# Antibody variants against an Enterobacterales plasmid stabilization protein

The target was a plasmid stabilization protein from Enterobacterales.

Target sequence: MVASAVVFIYSDTAKMTMQTIAYFLRSHQIEPRPVLEKILDEFEEKTRVFSAGSPICAELLALGCAKYRECNTADGYRVLYSINDKEKVIYVHAVLSQRQNIANLLFNRILEWQR

Starting antibody Fv, numbered sequentially along each of VH and VL: VH: QVQLVQSGAEVKKPGASVKVSCKASGYTFTSTYINWMRQAPGQGLEWMGWINADSGETTYADKFQGRVTFTLDTSISTAYMELSRLRSDDTAVYYCARQKTYQKSRELDKWGQGTLVTVSS VL: DVVMTQSPLSLPVTLGQPASISCRSSQSLYLRPGFYALHWYLQKPGQSPQLLIYLANQTFWGVPDRFSGSGSGTDFTLKISRVEAEDVGVYYCMQAIQTPFTFGQGTKLEIK

Computed backbone of the complex, before any changes:
Amino acid sequence: MVASAVVFIYSDTAKMTMQTIAYFLRSHQIEPRPVLEKILDEFEEKTRVFSAGSPICAELLALGCAKYRECNTADGYRVLYSINDKEKVIYVHAVLSQRQNIANLLFNRILEWQR
Amino acid sequence: QVQLVQSGAEVKKPGASVKVSCKASGYTFTSTYINWMRQAPGQGLEWMGWINADSGETTYADKFQGRVTFTLDTSISTAYMELSRLRSDDTAVYYCARQKTYQKSRELDKWGQGTLVTVSS
Amino acid sequence: DVVMTQSPLSLPVTLGQPASISCRSSQSLYLRPGFYALHWYLQKPGQSPQLLIYLANQTFWGVPDRFSGSGSGTDFTLKISRVEAEDVGVYYCMQAIQTPFTFGQGTKLEIK
């Protein structure tokens, strides 16, 4: 039983955050591509069925932004996303480790991006 | 890691059949179609068809209808392509590639390494 | 079947210079507003194809930002802003709006 087909769009910020993770992993002698593939496959599988089921990003909600949701992966990564339900599009805004302060990292980028 | 690993090169005579395997690992096999393409030496890519790894439903390109069969063994996350009544112009590298069923865009985001099939008398 | 036509078929380029590849379809590849089911693949020498761009203008993750795609309807373009040695290979566009999926003939990019 397969949920409605959707389109996943990864922003430039999301790609940059994935490059940051890749750089960190390489500096610790870990091949980043298998790690990132697993994160994204898990995220897409979870959200294609339950896209609105993940919690609103608490850090951004505290700043008055309820637009973004977060999906936590089993390996300790957070995927920040939003939904256009009418068009069946899921926008990915960032891929972060659990240690990153999402509000601090995204505050300037989200405000600049929305301008 | 996400991988599609195909079986090794084959040499066949005209009139024979060949069966190429494509073993998936590192992802949910049943959330994908497995697409099959071929590429004759020095030529471009040609789509042969797909199989839904969940339902087993197939679509074959008209050119191959009646000669190609796609099958699955989901217990080992493997897809198979069998091409019968081989002729010399079937000499090509055969590729499998995954397509996520939930991606409406239908891009092929991971490809196997290819399997050379040579048909010669 | 949707016919895909690429040009040029051979593209010699000087290192560091831009490159542009055209892909035209025999019918619209419209999927939804802003999205066309047109994908670009690179086959490096001796390798299987790899996805570069999906939906005409969406760069796949991990692909260098010197690659970009554009176009709509039936006309699409892949651009490389500054060609590097690792960009050598054959570029294919593919339509995925309807089966059978069909590819362009390929554009062989070489360093001259």

All structures and binding effects were computed predictions, and none was measured experimentally.

## CDR-H1 and the acidic helix

The first variant carried VH p.Thr28Ile, replacing a threonine that only grazed target Glu45. It was predicted to bind better than the start and became the current lead. The isoleucine rested against Glu45, and VH Gln103 gained a hydrogen bond to the backbone of target Phe8. The larger nonpolar side chain probably covered more of the glutamate's hydrocarbon stem.

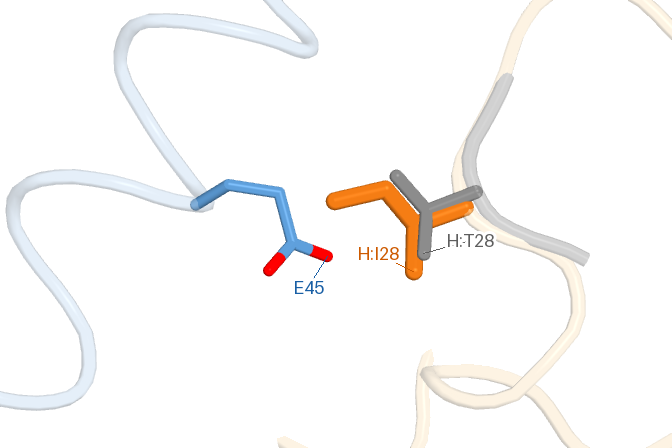
VH p.Thr28Ile beside target Glu45, with the old side chain gray, the new one orange and the target blue. The close-ups each come from a single predicted structure, whose polar contacts are dashed; the text goes by what most predictions agree on, which may be fewer bonds.

VH p.Gly26Lys replaced a glycine in marginal contact with target Asp41. The variant ranked about level with the current lead and was not kept. The lysine also just brushed Asp41 and formed no salt bridge, suggesting that a positive charge merely near the acidic helix added little.

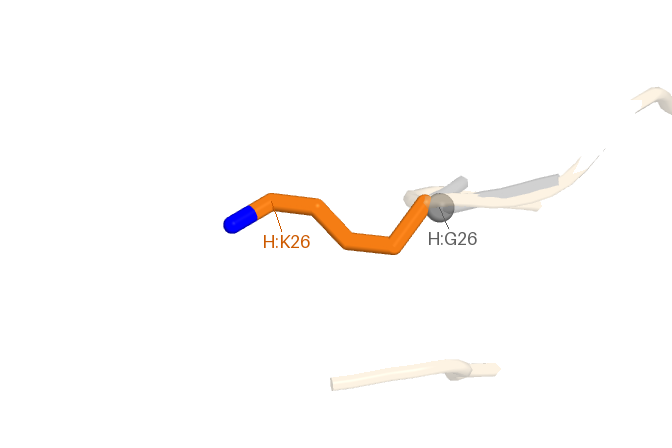
VH p.Gly26Lys, with no target residue near enough to be drawn.

## CDR-H3, CDR-L2 and the target strand

VH p.Arg98Gly and VH p.Lys104Met were tried together. The arginine had formed a salt bridge with target Asp41, while the lysine had leaned on target Ala5 and shared a backbone hydrogen bond with Val6. The pair outperformed the current lead in silico, and both edits were carried forward.

VH Met104 kept the backbone bond and contacted target Ala5, Val6 and Val7. VH Gly98 had no lasting contact, but VH Lys110 moved its salt bridge from target Glu37 to Asp41 and lay against Glu37, where VH Val2 lost its packing. Methionine plausibly suited the nonpolar stretch while the shifted lysine compensated for the arginine, though neither edit was tested alone.

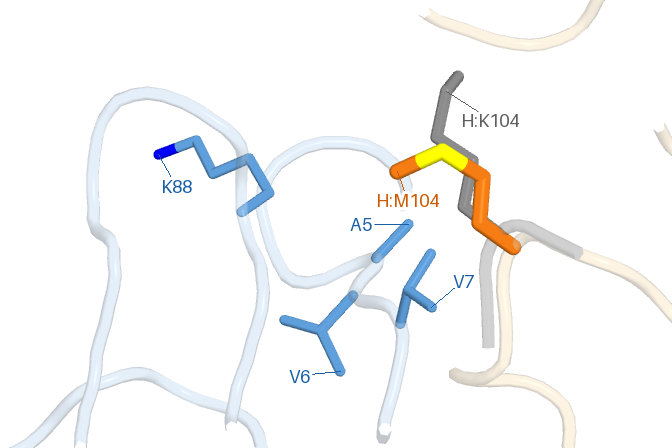
VH p.Lys104Met with target Ala5, Val6, Val7 and Lys88.

In CDR-L2, VL p.Gln58Phe was combined with VL p.Thr59Gln. The glutamine had rested on target Ile9, and the threonine's backbone had hydrogen-bonded to target Lys15. This variant ranked far worse and was set aside. VL Phe58 still met Ile9 and VL Gln59 bonded to Lys15, while VH Gln3 and VH Gln103 gained packing against target Glu37 and Phe8, respectively. These contacts did not explain so large a drop.

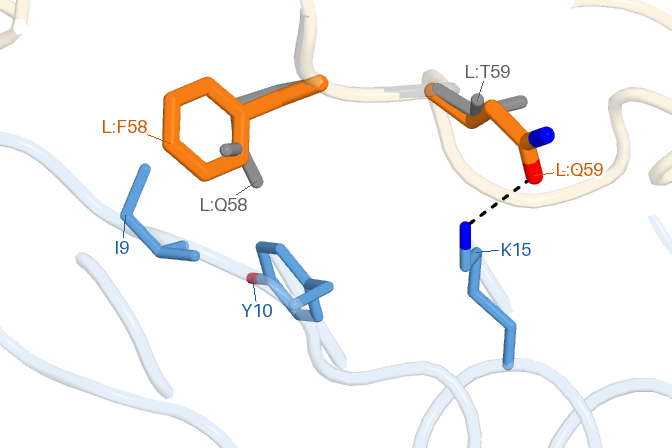
VL p.Gln58Phe and VL p.Thr59Gln with target Ile9, Tyr10 and Lys15.

VH p.Tyr102Gln changed a CDR-H3 tyrosine that lay against target Phe8, Glu44 and Arg48, hydrogen-bonded to Glu44 and paired its backbone with that of Val6. The edit was computed to be unfavorable and was dropped. Glutamine preserved the backbone bond and the Arg48 contact but lost Phe8 and Glu44. Although VH Gln103 now packed against Phe8, it apparently could not replace the tyrosine's broad ring and hydroxyl.

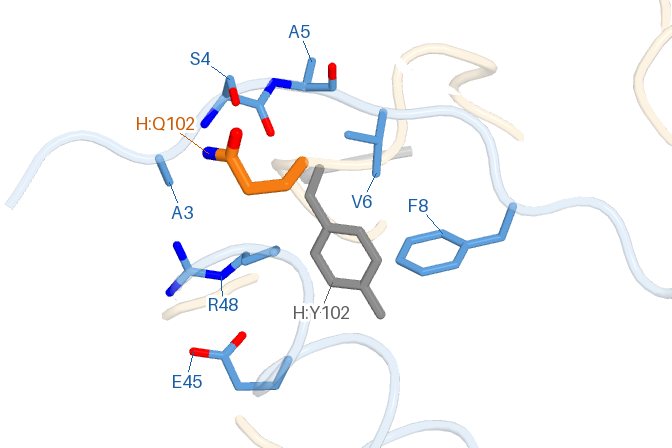
VH p.Tyr102Gln with nearby target residues including Val6, Phe8, Glu45 and Arg48.

## Loops facing the helix and strand

The next variant joined VH p.Ile28Glu to VL p.Leu55Phe. In the current lead, the isoleucine sat against target Asp41 and the leucine lightly touched target Val7 and Ile9. The combination was predicted to bind much worse, so neither edit was kept. VL Phe55 packed against Val7, and VH Glu28 lay against the like-charged target Glu45, with several other VH contacts shifting. Repulsion from the acidic helix was a likely cost, but the bulkier VL ring could also have contributed.

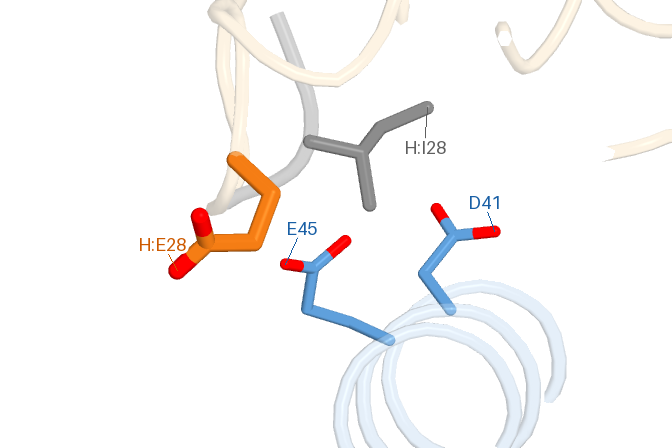
VH p.Ile28Glu with target Asp41 and Glu45.

VH p.Thr101Ser removed a methyl group from a CDR-H3 residue with no persistent target contact. The edit was computed to be roughly neutral, and the current lead stood. Serine did not engage the target either, so the methyl group probably mattered little.

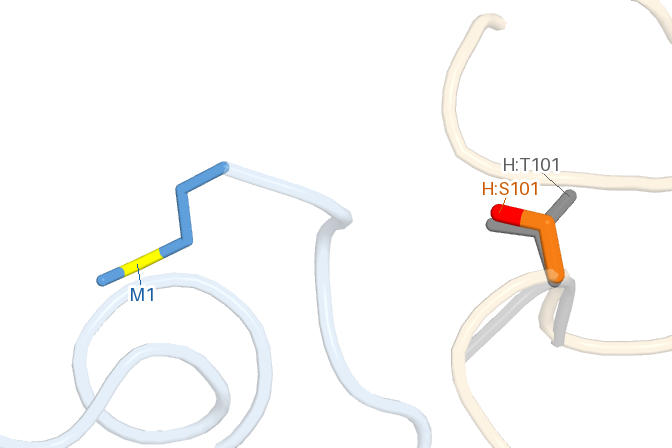
VH p.Thr101Ser with target Met1.

VH p.Ser31Thr altered a CDR-H1 serine that hydrogen-bonded to target Glu45. It was expected neither to help nor to hurt appreciably, and serine stayed. Threonine only skimmed target Glu45 and Arg48, and VH Lys110 lost its packing against target Glu37. The serine's hydrogen bond therefore seemed to be worth little, perhaps because water could replace it.

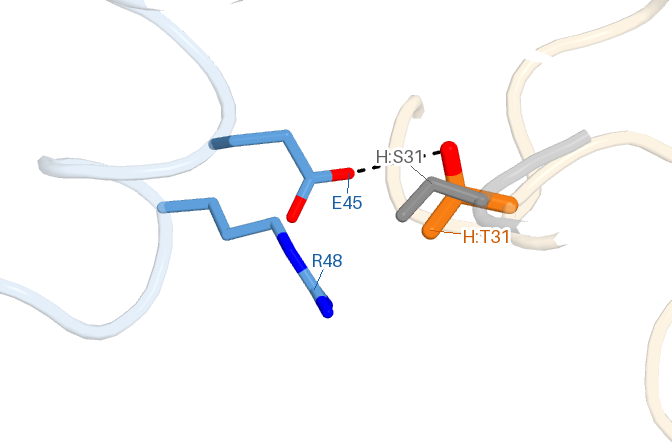
VH p.Ser31Thr with target Glu45 and Arg48.

In CDR-L1, VL p.Phe35Tyr added a hydroxyl to a ring that contacted target Ile9 and Val89. The variant performed much like the current lead in silico and was not adopted. Tyrosine held on to Ile9 but no longer packed against Val89, suggesting that either aromatic ring served adequately.

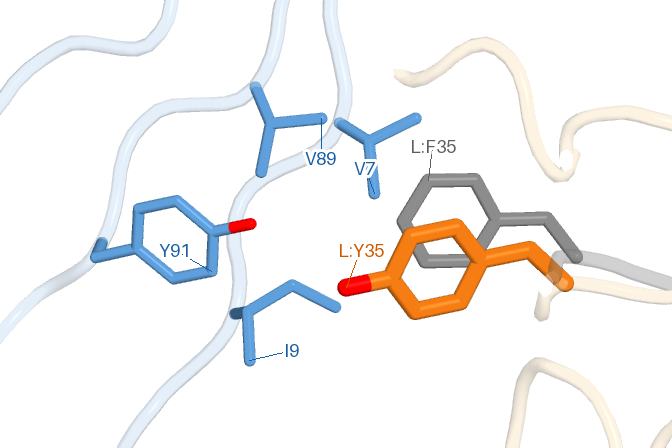
VL p.Phe35Tyr with target Val7, Ile9, Val89 and Tyr91.

VH p.Tyr27Arg was paired with VH p.Tyr102Glu. The first tyrosine had no stable target contact, whereas the second engaged target Val6, Phe8, Glu44 and Arg48. The pair underperformed by a wide margin in silico and was discarded.

VH Arg27 remained unengaged. VH Glu102 kept the Val6 backbone bond and Arg48 contact, but lost Phe8 and brought negative charge close to target Glu44 and Glu45. Gains elsewhere included a hydrogen bond from VH Ser31 to Arg48. Ring loss compounded by repulsion would fit a larger penalty than glutamine incurred at VH 102, although the arginine's share was unknown.

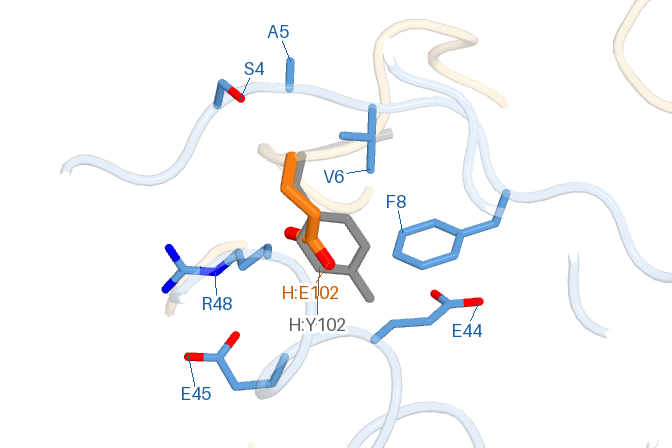
VH p.Tyr102Glu with target residues including Val6, Phe8, Glu44, Glu45 and Arg48.

## VL along the target strand

VL p.Tyr54Trp replaced a framework tyrosine that hydrogen-bonded to the backbone of target Phe8. It ranked worse than the current lead, and tyrosine was retained. Tryptophan leaned on target Val7 but lacked the hydrogen bond. Extra nonpolar contact was apparently a poor exchange for a hydroxyl positioned to meet the strand's backbone.

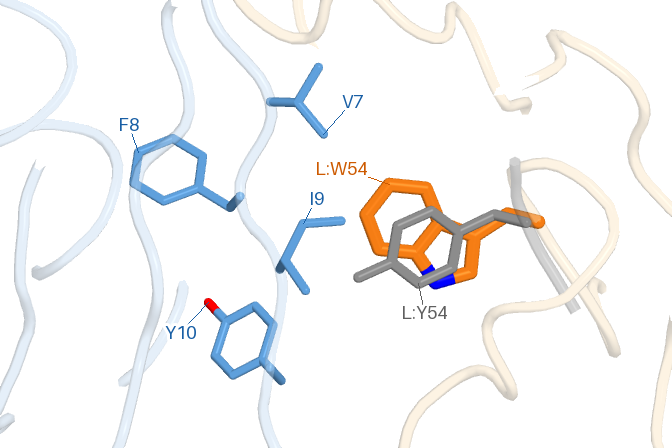
VL p.Tyr54Trp with target Val7, Phe8, Ile9 and Tyr10.

VL p.Gln58Phe was then tried alone, again replacing the glutamine that rested on target Ile9. The edit was expected to hurt binding and was left out. Phenylalanine kept the Ile9 contact, and neighboring VL residues gained contacts with target Tyr10 and Lys15, while VH Met104 lost its packing against target Val6. The rigid ring may have disturbed the fit, though the contacts gave no clear explanation. The steeper decline of the earlier pair suggested that VL p.Thr59Gln had added a cost there.

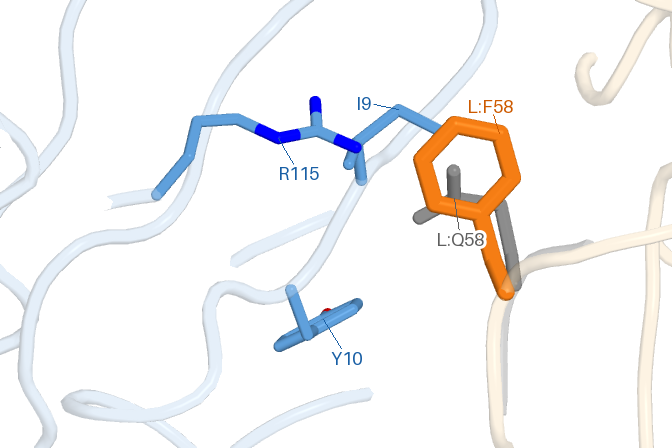
VL p.Gln58Phe with target Ile9, Tyr10 and Arg115.

## CDR-H3 between strand and helix

VH p.Gln103Asn and VH p.Met104Leu came together. The glutamine had hydrogen-bonded to the backbone of target Phe8, and the methionine had covered target Ala5, Val6 and Val7 while pairing with the Val6 backbone. Predicted binding was about unchanged, so the current lead remained. VH Asn103 only grazed Val6, while VH Leu104 kept the backbone bond and the Ala5 and Val7 contacts. Leucine seemed a workable substitute and the glutamine's bond dispensable, unless opposing effects had canceled out.

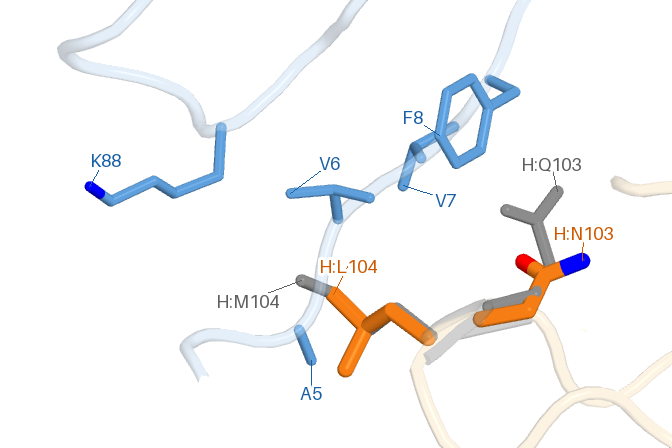
VH p.Gln103Asn and VH p.Met104Leu with target Ala5, Val6, Val7, Phe8 and Lys88.

VH p.Gln103Lys replaced the same glutamine, with its hydrogen bond to the target Phe8 backbone. This variant was predicted to bind better and became the current lead. The lysine lay against Phe8 and formed a salt bridge with target Glu44, while VH Lys100 gave up its own bridge to that residue. Lysine probably suited this spot because its hydrocarbon stem could meet the aromatic residue while its charged tip reached the acidic helix.

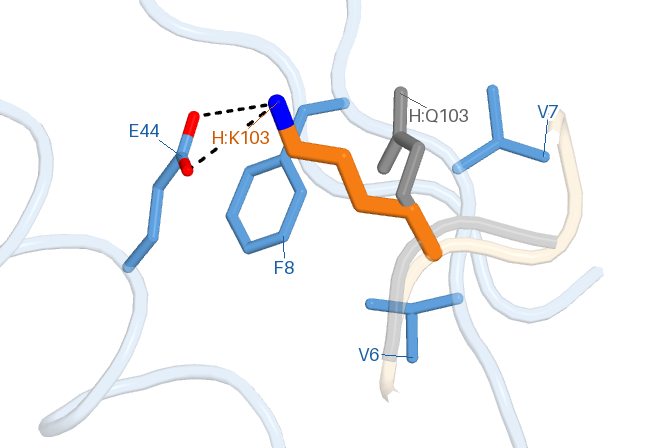
VH p.Gln103Lys with target Val6, Val7, Phe8 and Glu44.

## The whole interface

The best design overall carried VH p.Thr28Ile, p.Arg98Gly, p.Gln103Lys and p.Lys104Met, with VL unchanged. It ranked far better than the start, and its interface was predicted with confidence.

Final sequences: VH: QVQLVQSGAEVKKPGASVKVSCKASGYIFTSTYINWMRQAPGQGLEWMGWINADSGETTYADKFQGRVTFTLDTSISTAYMELSRLRSDDTAVYYCAGQKTYKMSRELDKWGQGTLVTVSS VL: DVVMTQSPLSLPVTLGQPASISCRSSQSLYLRPGFYALHWYLQKPGQSPQLLIYLANQTFWGVPDRFSGSGSGTDFTLKISRVEAEDVGVYYCMQAIQTPFTFGQGTKLEIK

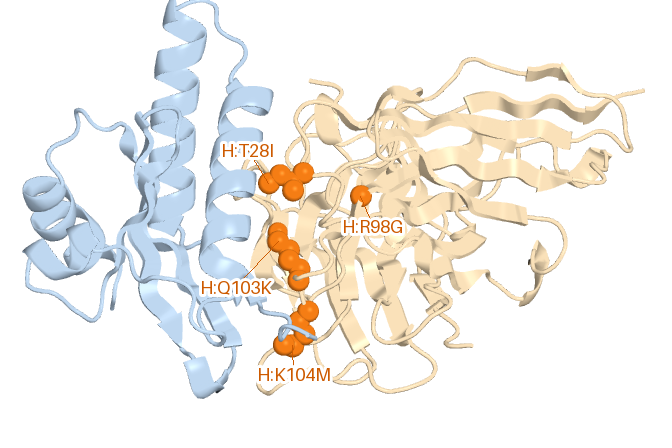
The final complex, with the target pale blue, the binder pale orange and side chains that differ from the start as orange spheres.

The predictions favored a binder whose CDR-H3 spanned the target's nonpolar Ala5 to Phe8 stretch and its acidic helix. That meant tyrosine at VH 102, lysine at VH 103 and probably a nonpolar side chain such as methionine or leucine at VH 104, with the backbones of VH 102 and 104 bonded to target Val6. Along the helix, nonpolar isoleucine was preferred at VH 28, and VH Lys100 supplied a salt bridge to target Asp41.

In VL, the predictions favored the hydrogen-bonding tyrosine at 54 and glutamine at 58, probably with threonine at 59, and accepted phenylalanine or tyrosine at 35. VL Trp61 covered target Met18, Arg33, Leu36, Glu37 and Leu40, but was never varied.

The computed outcomes argued against removing the ring at VH 102 or placing bulkier aromatics at VL 54 and 58. Paired edits also cautioned against acidic side chains facing target Glu44 and Glu45. Positive charge without a partner, as at VH 26, brought no predicted gain.